# Fitting an antibody to a charged helical surface

How can a binder satisfy acidic and basic side chains that sit close together, while also covering the nonpolar patches between them? This is the challenge at a largely helical site on a DUF3077 domain-containing protein from Pseudomonas.

Target sequence: MTKVTPGSPHNFEENLVRVSELLRCAAATAYETCDQLTGQKRDLVCSVMHLVEMAQGLVERSLTSVEVR

Starting antibody Fv: VH: EVQLLESGGGLVQPGGSLRLSCAASGFTLSSYEMSWVRQAPGKGLEWVSSILLLGGAKYYADSVKGRFTISRDNSKNTLYLQMNSLRAEDTAVYYCARPADLRRSRGRQIDVWGQGTTVTVSS VL: QAVLTQPASLSASPGASASLTCTLRSGIYVDWKSIYWYQQKPGSPPQYLLRYLSDSDKQQGSGVPSRFSGSKDASANAGILLISGLQSEDEADYYCMIDHGARNVFGGGTKLTVL

Structure prediction before any mutation:
């Protein structure tokens, strides 16, 4: 029988889900800002949006590989 | 069984209002991001709105921004789309859509769709 | 300019292969985006087919035959849906989608005719 304890992989998984939610909101916000800009400022903000979305992808990949042992 | 069932469509005059409902069964609606996607007759799919998990953050397509409001009632396990100031261009089948479970998928594919409810905006 | 561009129609013979393209707008790079594909038959909601980011990060939808596969053409900034061994039941509308800024952005769709 697997026991769930404080600081277990279950709590780690919940934290990653929360991080993914935060990153998703950050990406949506950057999208709104990027869409309102032009030139170098647009390029910088859109690059931030891309980096945030890449980080979100890594978090989501980590979520699907997390298992309780 | 996981299901989404839309209702509330109908015929309405331009400038009118309509509220669509999407009853969810087989899952807890508040645990998922939810979207509305529409399809005008003979046309393609168009994303309309999403409600995210964190803080209930809400986003809208430019074509509906300021006129449509997405919301949910967790006690009724139901998603809503309030549509105001309707235009002929809003005529479409409206689908309720659920992206995949983040814990089980590396993607944000929409793998659960309702059957749709038809909105017709005509004089 | 549309975010995703798909040809409006495509025809191919039974048993042949069809290659459906989904081109991303300048400034959005296909190498960094998962491309999602949906099939829709008349009178029905769309059905998820598959997702492709790379050969090491892809997903077939539940019950979707292996003759459906995804790829990319980076030089064209495009996602590709390949349907091999075409059957009459593959006649449908096909949509690509990306998740972009937490938005479900669809292409205009391609009507595939099998004749």
């Amino acid at each position: 029988m697997t026991k769930v304890t404080p600081g277990s992989p279950h709590n780690f998984e919940e934290n990653l889900v929360r991080v993914s939610e935060l990153l998703r909101c950050a990406a949506a916000t950057a999208y709104e800002t990027c869409d309102q800009l032009t030139g170098q400022k647009r390029d910088l903000v859109c690059s931030v949006m891309h980096l945030v979305e890449m980080a979100q992808g890594l978090v989501e990949r980590s979520l699907t590989s997390v298992e309780v042992r | 069984e996981v299901q989404l069932l839309e209702s509330g469509g109908g015929l309405v005059q331009p400038g009118g209002s309509l509220r669509l409902s999407c009853a969810a069964s087989g899952f807890t609606l508040s645990s998922y991001e939810m979207s509305w996607v529409r399809q005008a007759p003979g046309k393609g799919l168009e994303w309309v709105s999403s409600i995210l998990l964190l803080g209930g953050a809400k986003y809208y397509a430019d074509s509906v921004k300021g006129r449509f409001t997405i919301s949910r009632d967790n006690s009724k396990n139901t998603l809503y789309l309030q549509m105001n100031s309707l235009r002929a261009e809003d005529t479409a089948v409206y689908y309720c859509a659920r992206p995949a479970d983040l814990r089980r998928s590396r993607g944000r594919q929409i793998d659960v769709w309702g059957q749709g409810t038809t909105v017709t905006v005509s004089s | 300019q549309a975010v995703l561009t798909q040809p409006a129609s495509l025809s191919a013979s039974p048993g042949a292969s069809a290659s459906l393209t989904c081109t991303l707008r300048s400034g959005i790079y296909v190498d960094w985006k998962s491309i999602y594909w949906y099939q829709q038959k008349p009178g029905s909601p769309p059905q998820y087919l598959l997702r492709y980011l790379s050969d090491s990060d892809k997903q077939q939808g539940s019950g979707v035959p292996s003759r459906f596969s995804g790829s990319k053409d980076a030089s064209a900034n495009a996602g590709i849906l390949l349907i091999s061994g075409l059957q009459s039941e593959d006649e449908a509308d096909y949509y690509c989608m990306i998740d972009h800024g937490a938005r479900n952005v669809f292409g205009g769709g391609t009507k595939l005719t099998v004749l």

H: and L: mark the binder's heavy and light chains, each numbered sequentially; unprefixed residues belong to the target. All structures and outcomes are computed, and only experiments could confirm them. Each candidate is compared with the parent, the best design so far.

## Candidate 1

Problem: H:Glu33 forms a salt bridge with Arg24, while L:Arg103 touches Tyr31 and pairs with Glu32. What follows from changing H:glutamate 33 to aspartate and L:arginine 103 to tyrosine?

Solution: The candidate ranks lower. Aspartate still reaches Arg24 but sits near Glu21, and tyrosine offers Glu32 a hydrogen bond without a countercharge. Poorer charge matching may be responsible.

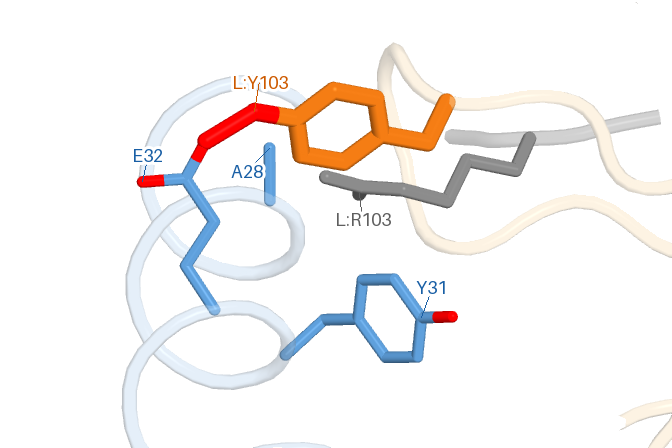
L:arginine 103 to tyrosine beside Tyr31 and Glu32, with the old side chain gray, the new orange and target residues blue. Dashes in these pictures mark polar contacts in a single prediction; the discussion ignores those that don't recur across predictions.

## Candidate 2

Problem: H:Ala57 grazes Cys25, and H:Arg106 in CDR-H3 touches Thr64. How do H:alanine 57 to isoleucine and H:arginine 106 to glutamate fare?

Solution: The ranking hardly moves, so the parent stays. Isoleucine rests against Cys25 and glutamate still touches Thr64, with no evident net benefit.

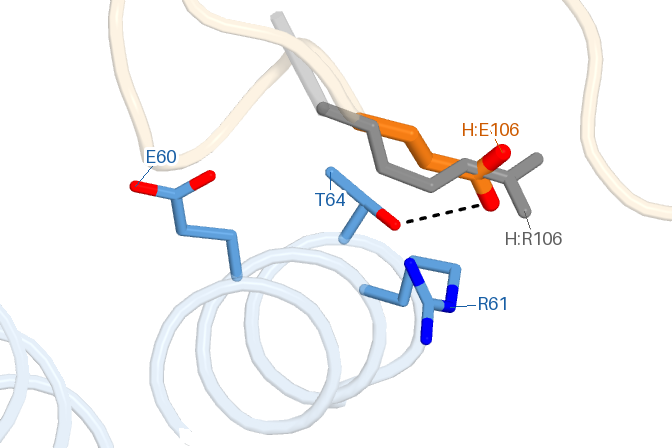
H:arginine 106 to glutamate, with Glu60, Arg61 and Thr64.

## Candidate 3

Problem: H:Arg108 lies against like-charged Arg24, and the L:Gly101 backbone hydrogen-bonds to Glu53. What about H:arginine 108 to phenylalanine with L:glycine 101 to serine?

Solution: It ranks about level and is not kept. Phenylalanine meets Arg24 without repulsion, while serine adds contacts with Ala27, Tyr31 and Glu53. These apparent gains leave the tie unexplained.

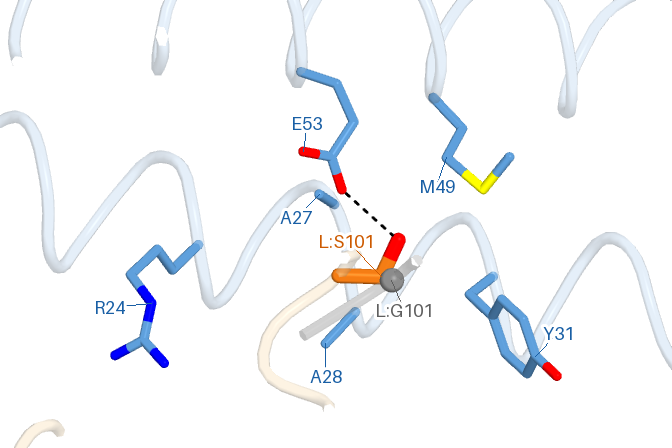
L:glycine 101 to serine, with Ala27, Tyr31 and Glu53.

## Candidate 4

Problem: H:Tyr59 covers Ala28, and L:Arg103 engages Tyr31 and Glu32. What happens with H:tyrosine 59 to aspartate and L:arginine 103 to asparagine?

Solution: This pair ranks far lower. No reliable bound arrangement emerges, so blaming the missing ring and positive charge is conjecture.

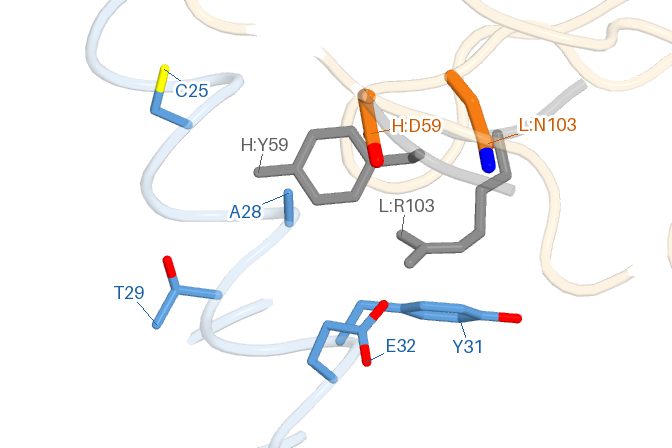
H:tyrosine 59 to aspartate and L:arginine 103 to asparagine, with Ala28, Tyr31 and Glu32.

## Candidate 5

Problem: Neither H:Pro99 in CDR-H3 nor L:Ser54 in CDR-L2 consistently touches the target. What comes of H:proline 99 to threonine and L:serine 54 to aspartate?

Solution: The candidate ranks higher and becomes the parent. Aspartate forms a salt bridge with Arg61, a plausible gain, and H:Arg108 pairs with Glu21. Threonine makes no lasting contact but could help by altering its loop.

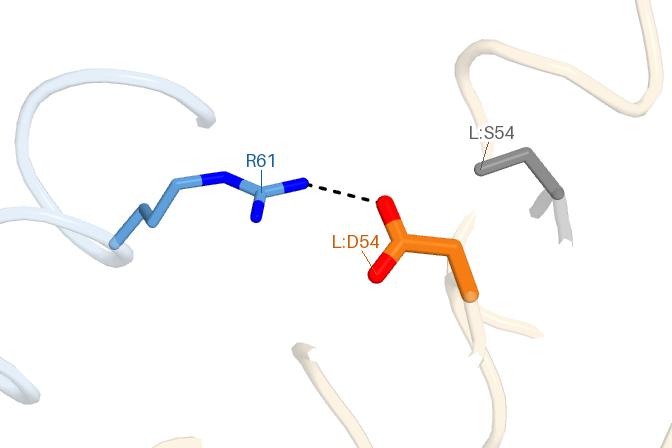
L:serine 54 to aspartate, with Arg61.

## Candidate 6

Problem: H:Arg106 now touches Thr64 and pairs with Glu67; the L:Gly101 backbone bonds to Glu53. Where do H:arginine 106 to lysine and L:glycine 101 to alanine place the design?

Solution: It ranks higher, and both edits carry forward. Lysine keeps only Thr64, while alanine retains the backbone bond and reaches Tyr31. Its methyl group may fill a small gap, though neither edit is tested alone.

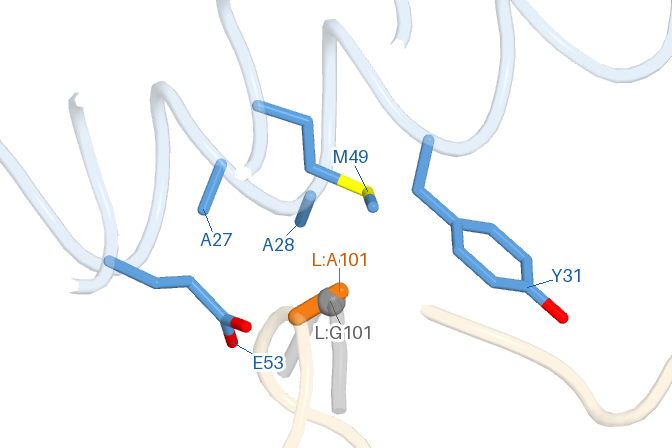
L:glycine 101 to alanine, with Tyr31 and Glu53.

## Candidate 7

Problem: H:Arg108 contacts Ser20 and Arg24 and pairs with Glu60; L:Ala101 touches Tyr31. How do H:arginine 108 to tyrosine and L:alanine 101 to glycine compare?

Solution: Together they rank far lower. Tyrosine preserves the Ser20 and Arg24 contacts, but the Glu60 bridge and the methyl against Tyr31 disappear. Either loss could matter.

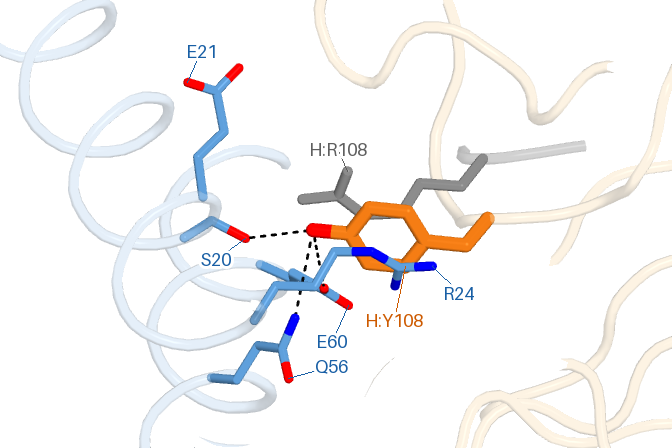
H:arginine 108 to tyrosine, with Ser20, Arg24 and Glu60.

## Candidate 8

Problem: H:Ala57 skims Cys25, and L:Ala101 meets Tyr31 and Glu53. What results from H:alanine 57 to tryptophan and L:alanine 101 to glutamate?

Solution: The design ranks far lower. Tryptophan covers Cys25 and glutamate reaches Met49, but Glu53 loses its bonds to L:Lys33 and L:His100. An added acid probably disrupts that polar network.

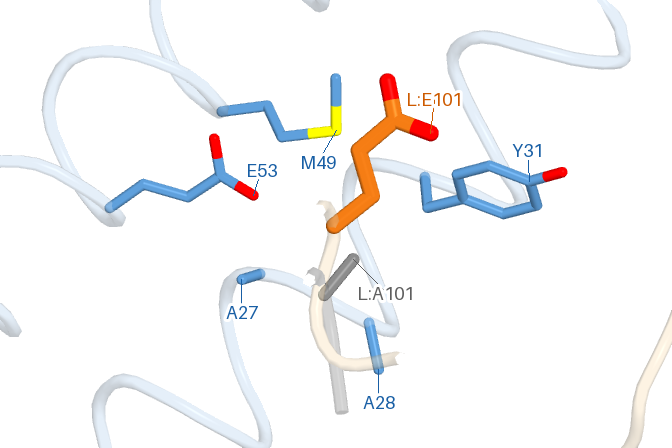
L:alanine 101 to glutamate, with Tyr31, Met49 and Glu53.

## Candidate 9

Problem: H:Glu33 in CDR-H1 pairs with Arg24, while H:Leu53 has no regular partner. What do H:glutamate 33 to methionine and H:leucine 53 to phenylalanine do?

Solution: They send the ranking far lower. Methionine touches Arg24, and phenylalanine meets Val17 and Glu21. Nonpolar contact seems a poor substitute for balancing Arg24's charge.

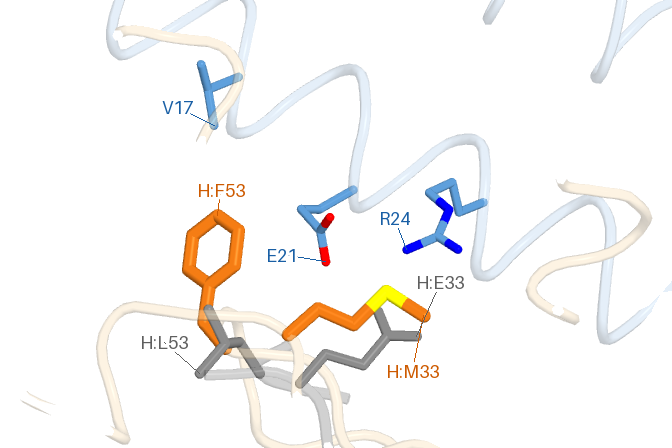
H:glutamate 33 to methionine and H:leucine 53 to phenylalanine, with Val17, Glu21 and Arg24.

## Candidate 10

Problem: H:Leu54 touches Glu21 and Leu22, and L:Trp32 covers Met54 and Leu58. H:Arg103 pairs with Glu14, and L:Lys33 with Glu53. What follows from H:leucine 54 to asparagine, H:arginine 103 to histidine, L:tryptophan 32 to asparagine and L:lysine 33 to alanine?

Solution: This combination ranks far lower. All those contacts vanish, although histidine still touches Val17. Lost nonpolar burial and lost charge pairing may both contribute.

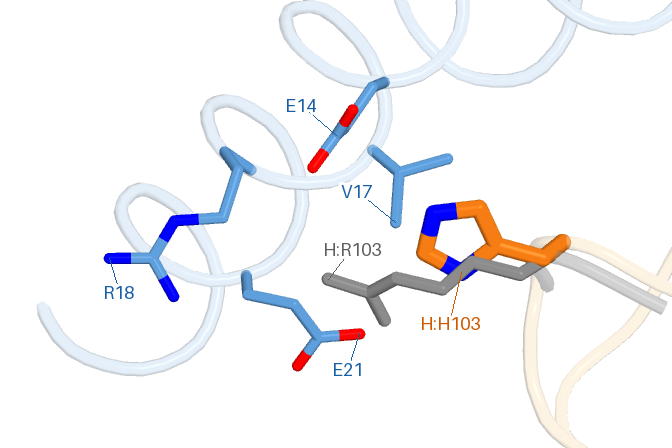
H:arginine 103 to histidine, with Glu14, Val17 and Arg18.

## Candidate 11

Problem: In CDR-H3, H:Arg103 pairs with Glu14 and H:Arg108 with Glu60. How do H:arginine 103 to leucine and H:arginine 108 to tyrosine fare?

Solution: The result ranks lower. Leucine lies against Glu13 and Val17, and tyrosine against Arg24 and Glu60. Neither can form a salt bridge, which likely costs the design.

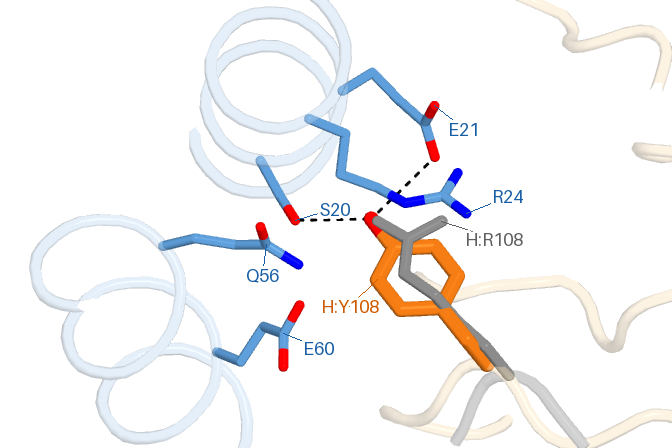
H:arginine 108 to tyrosine, with Ser20, Arg24 and Glu60.

## Candidate 12

Problem: H:Glu33 pairs with Arg24, and H:Tyr59 in CDR-H2 covers Ala28. What about H:glutamate 33 to aspartate with H:tyrosine 59 to asparagine?

Solution: It ranks lower than the parent. The salt bridge survives, but asparagine scarcely reaches Ala28. The missing ring, the shorter acid or both may be at fault.

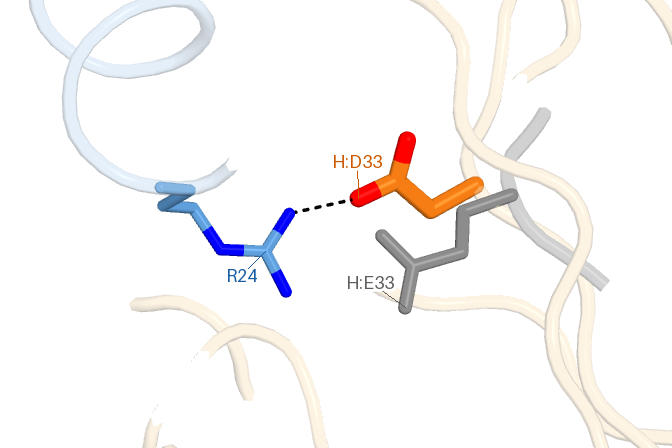
H:glutamate 33 to aspartate, with Arg24.

## Candidate 13

Problem: In CDR-L3, L:His100 hydrogen-bonds to Glu53, and L:Arg103 engages Tyr31 and Glu32. What comes of L:histidine 100 to asparagine and L:arginine 103 to valine?

Solution: A far lower ranking follows. Asparagine only brushes Tyr31 and Glu53, and valine makes no lasting contact, suggesting that these acids need polar partners with longer reach.

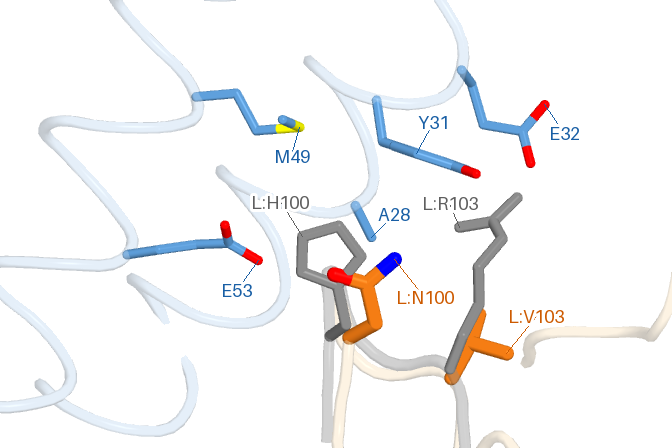
L:histidine 100 to asparagine and L:arginine 103 to valine, with Tyr31, Glu32 and Glu53.

## Candidate 14

Problem: H:Leu54 touches Glu21 and Leu22, L:Gly27 grazes His50, and both H:Lys106 and L:Asp57 contact Thr64. What happens with H:leucine 54 to tyrosine, H:lysine 106 to arginine, L:glycine 27 to alanine and L:aspartate 57 to serine?

Solution: The set ranks higher and becomes the parent. Tyrosine keeps Glu21, serine keeps Thr64, and alanine's backbone bonds to His50. Arginine pairs with Glu13 and hydrogen-bonds to the backbone of Leu63, Val66 and Glu67. Its branched, donor-rich tip plausibly suits this helix end, though the edits' contributions cannot be separated.

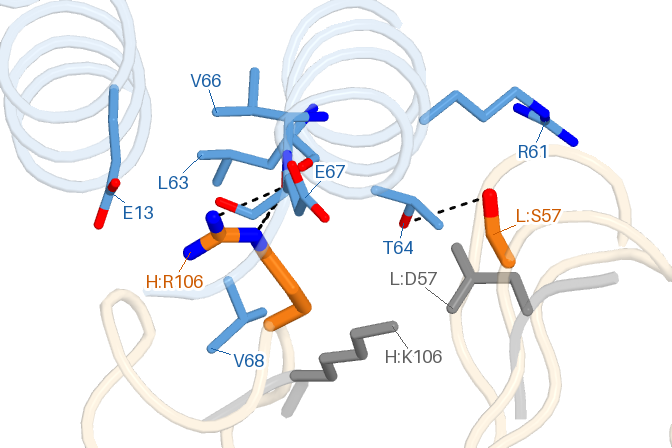
H:lysine 106 to arginine and L:aspartate 57 to serine, with Glu13, Leu63, Thr64, Val66 and Glu67.

## Candidate 15

Problem: H:Leu102 touches Val17, L:Tyr29 covers Met54, L:Leu53 meets Glu60 and Arg61, and L:Ala102 skims Arg24 and Ala28. How do H:leucine 102 to asparagine, L:tyrosine 29 to glycine, L:leucine 53 to phenylalanine and L:alanine 102 to glycine compare?

Solution: They rank lower. Phenylalanine meets Gly57 and Arg61, and L:Gly102 remains marginal. Asparagine leaves Val17 and L:Gly29 leaves Met54, so reduced hydrophobic cover is a likely cause.

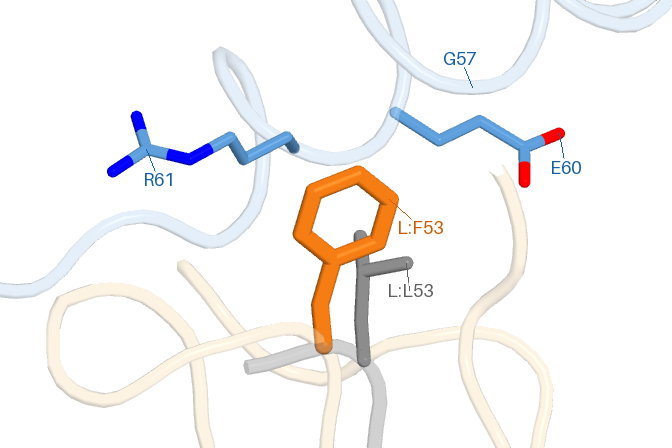
L:leucine 53 to phenylalanine, with Gly57, Glu60 and Arg61.

## Candidate 16

Problem: H:Arg106 links Glu13 to the helix end, while H:Arg108 hydrogen-bonds to Ser20 beside Arg24. What results from H:arginine 106 to tyrosine and H:arginine 108 to tryptophan?

Solution: The aromatic pair ranks lower. Both rings make contact, and tyrosine hydrogen-bonds to Glu13. That apparently fails to replace the salt bridge and the bonds to Ser20 and the target backbone.

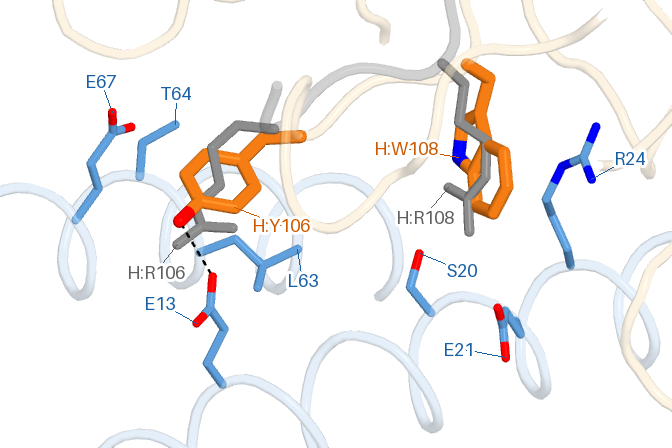
H:arginine 106 to tyrosine and H:arginine 108 to tryptophan, with Glu13, Ser20, Arg24 and Thr64.

## Candidate 17

Problem: H:Arg103 pairs with Glu14 and touches Val17; L:Ser57 hydrogen-bonds to Thr64. What do H:arginine 103 to glutamine and L:serine 57 to tyrosine do?

Solution: They lower the ranking. Glutamine still touches Val17 and tyrosine touches Thr64, so the missing salt bridge and hydrogen bond offer a likely explanation.

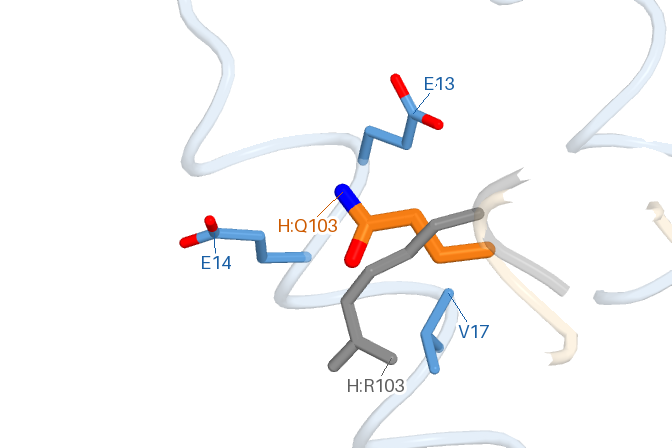
H:arginine 103 to glutamine, with Glu13, Glu14 and Val17.

## What this target wants

Candidate 14 is the best overall, ranking far higher than the start in predicted binding.

Final sequences: VH: EVQLLESGGGLVQPGGSLRLSCAASGFTLSSYEMSWVRQAPGKGLEWVSSILLYGGAKYYADSVKGRFTISRDNSKNTLYLQMNSLRAEDTAVYYCARTADLRRSRGRQIDVWGQGTTVTVSS VL: QAVLTQPASLSASPGASASLTCTLRSAIYVDWKSIYWYQQKPGSPPQYLLRYLDDSSKQQGSGVPSRFSGSKDASANAGILLISGLQSEDEADYYCMIDHAARNVFGGGTKLTVL

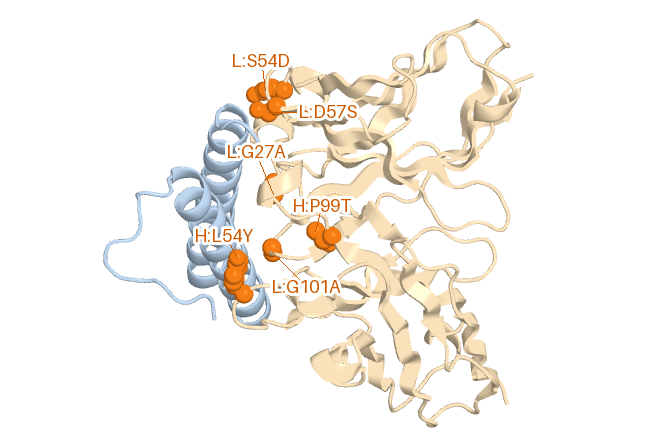
The final complex, with the target pale blue, the binder pale orange and side chains that differ from the start as orange spheres.

The predictions favor charges matched locally: acids at H:33 and L:99 for Arg24 and at L:54 for Arg61, arginines at H:103 and L:103 for Glu14 and Glu32, and L:Lys33 with L:His100 for Glu53. They also favor keeping H:Arg106 at the helix end and H:Arg108 by Ser20, despite nearby Arg24.

Between these polar contacts, the preferred design places H:Tyr59 over Ala28, H:Leu102 on Val17, L:Tyr29 and L:Trp32 around Met54, and small L:Ala101 against Tyr31.

Because the edits come in groups, individual preferences remain inferences. Overall, the predictions argue against adding an acid beside Glu53, shrinking the side chains that cover nonpolar patches, and trading salt bridges for bulk.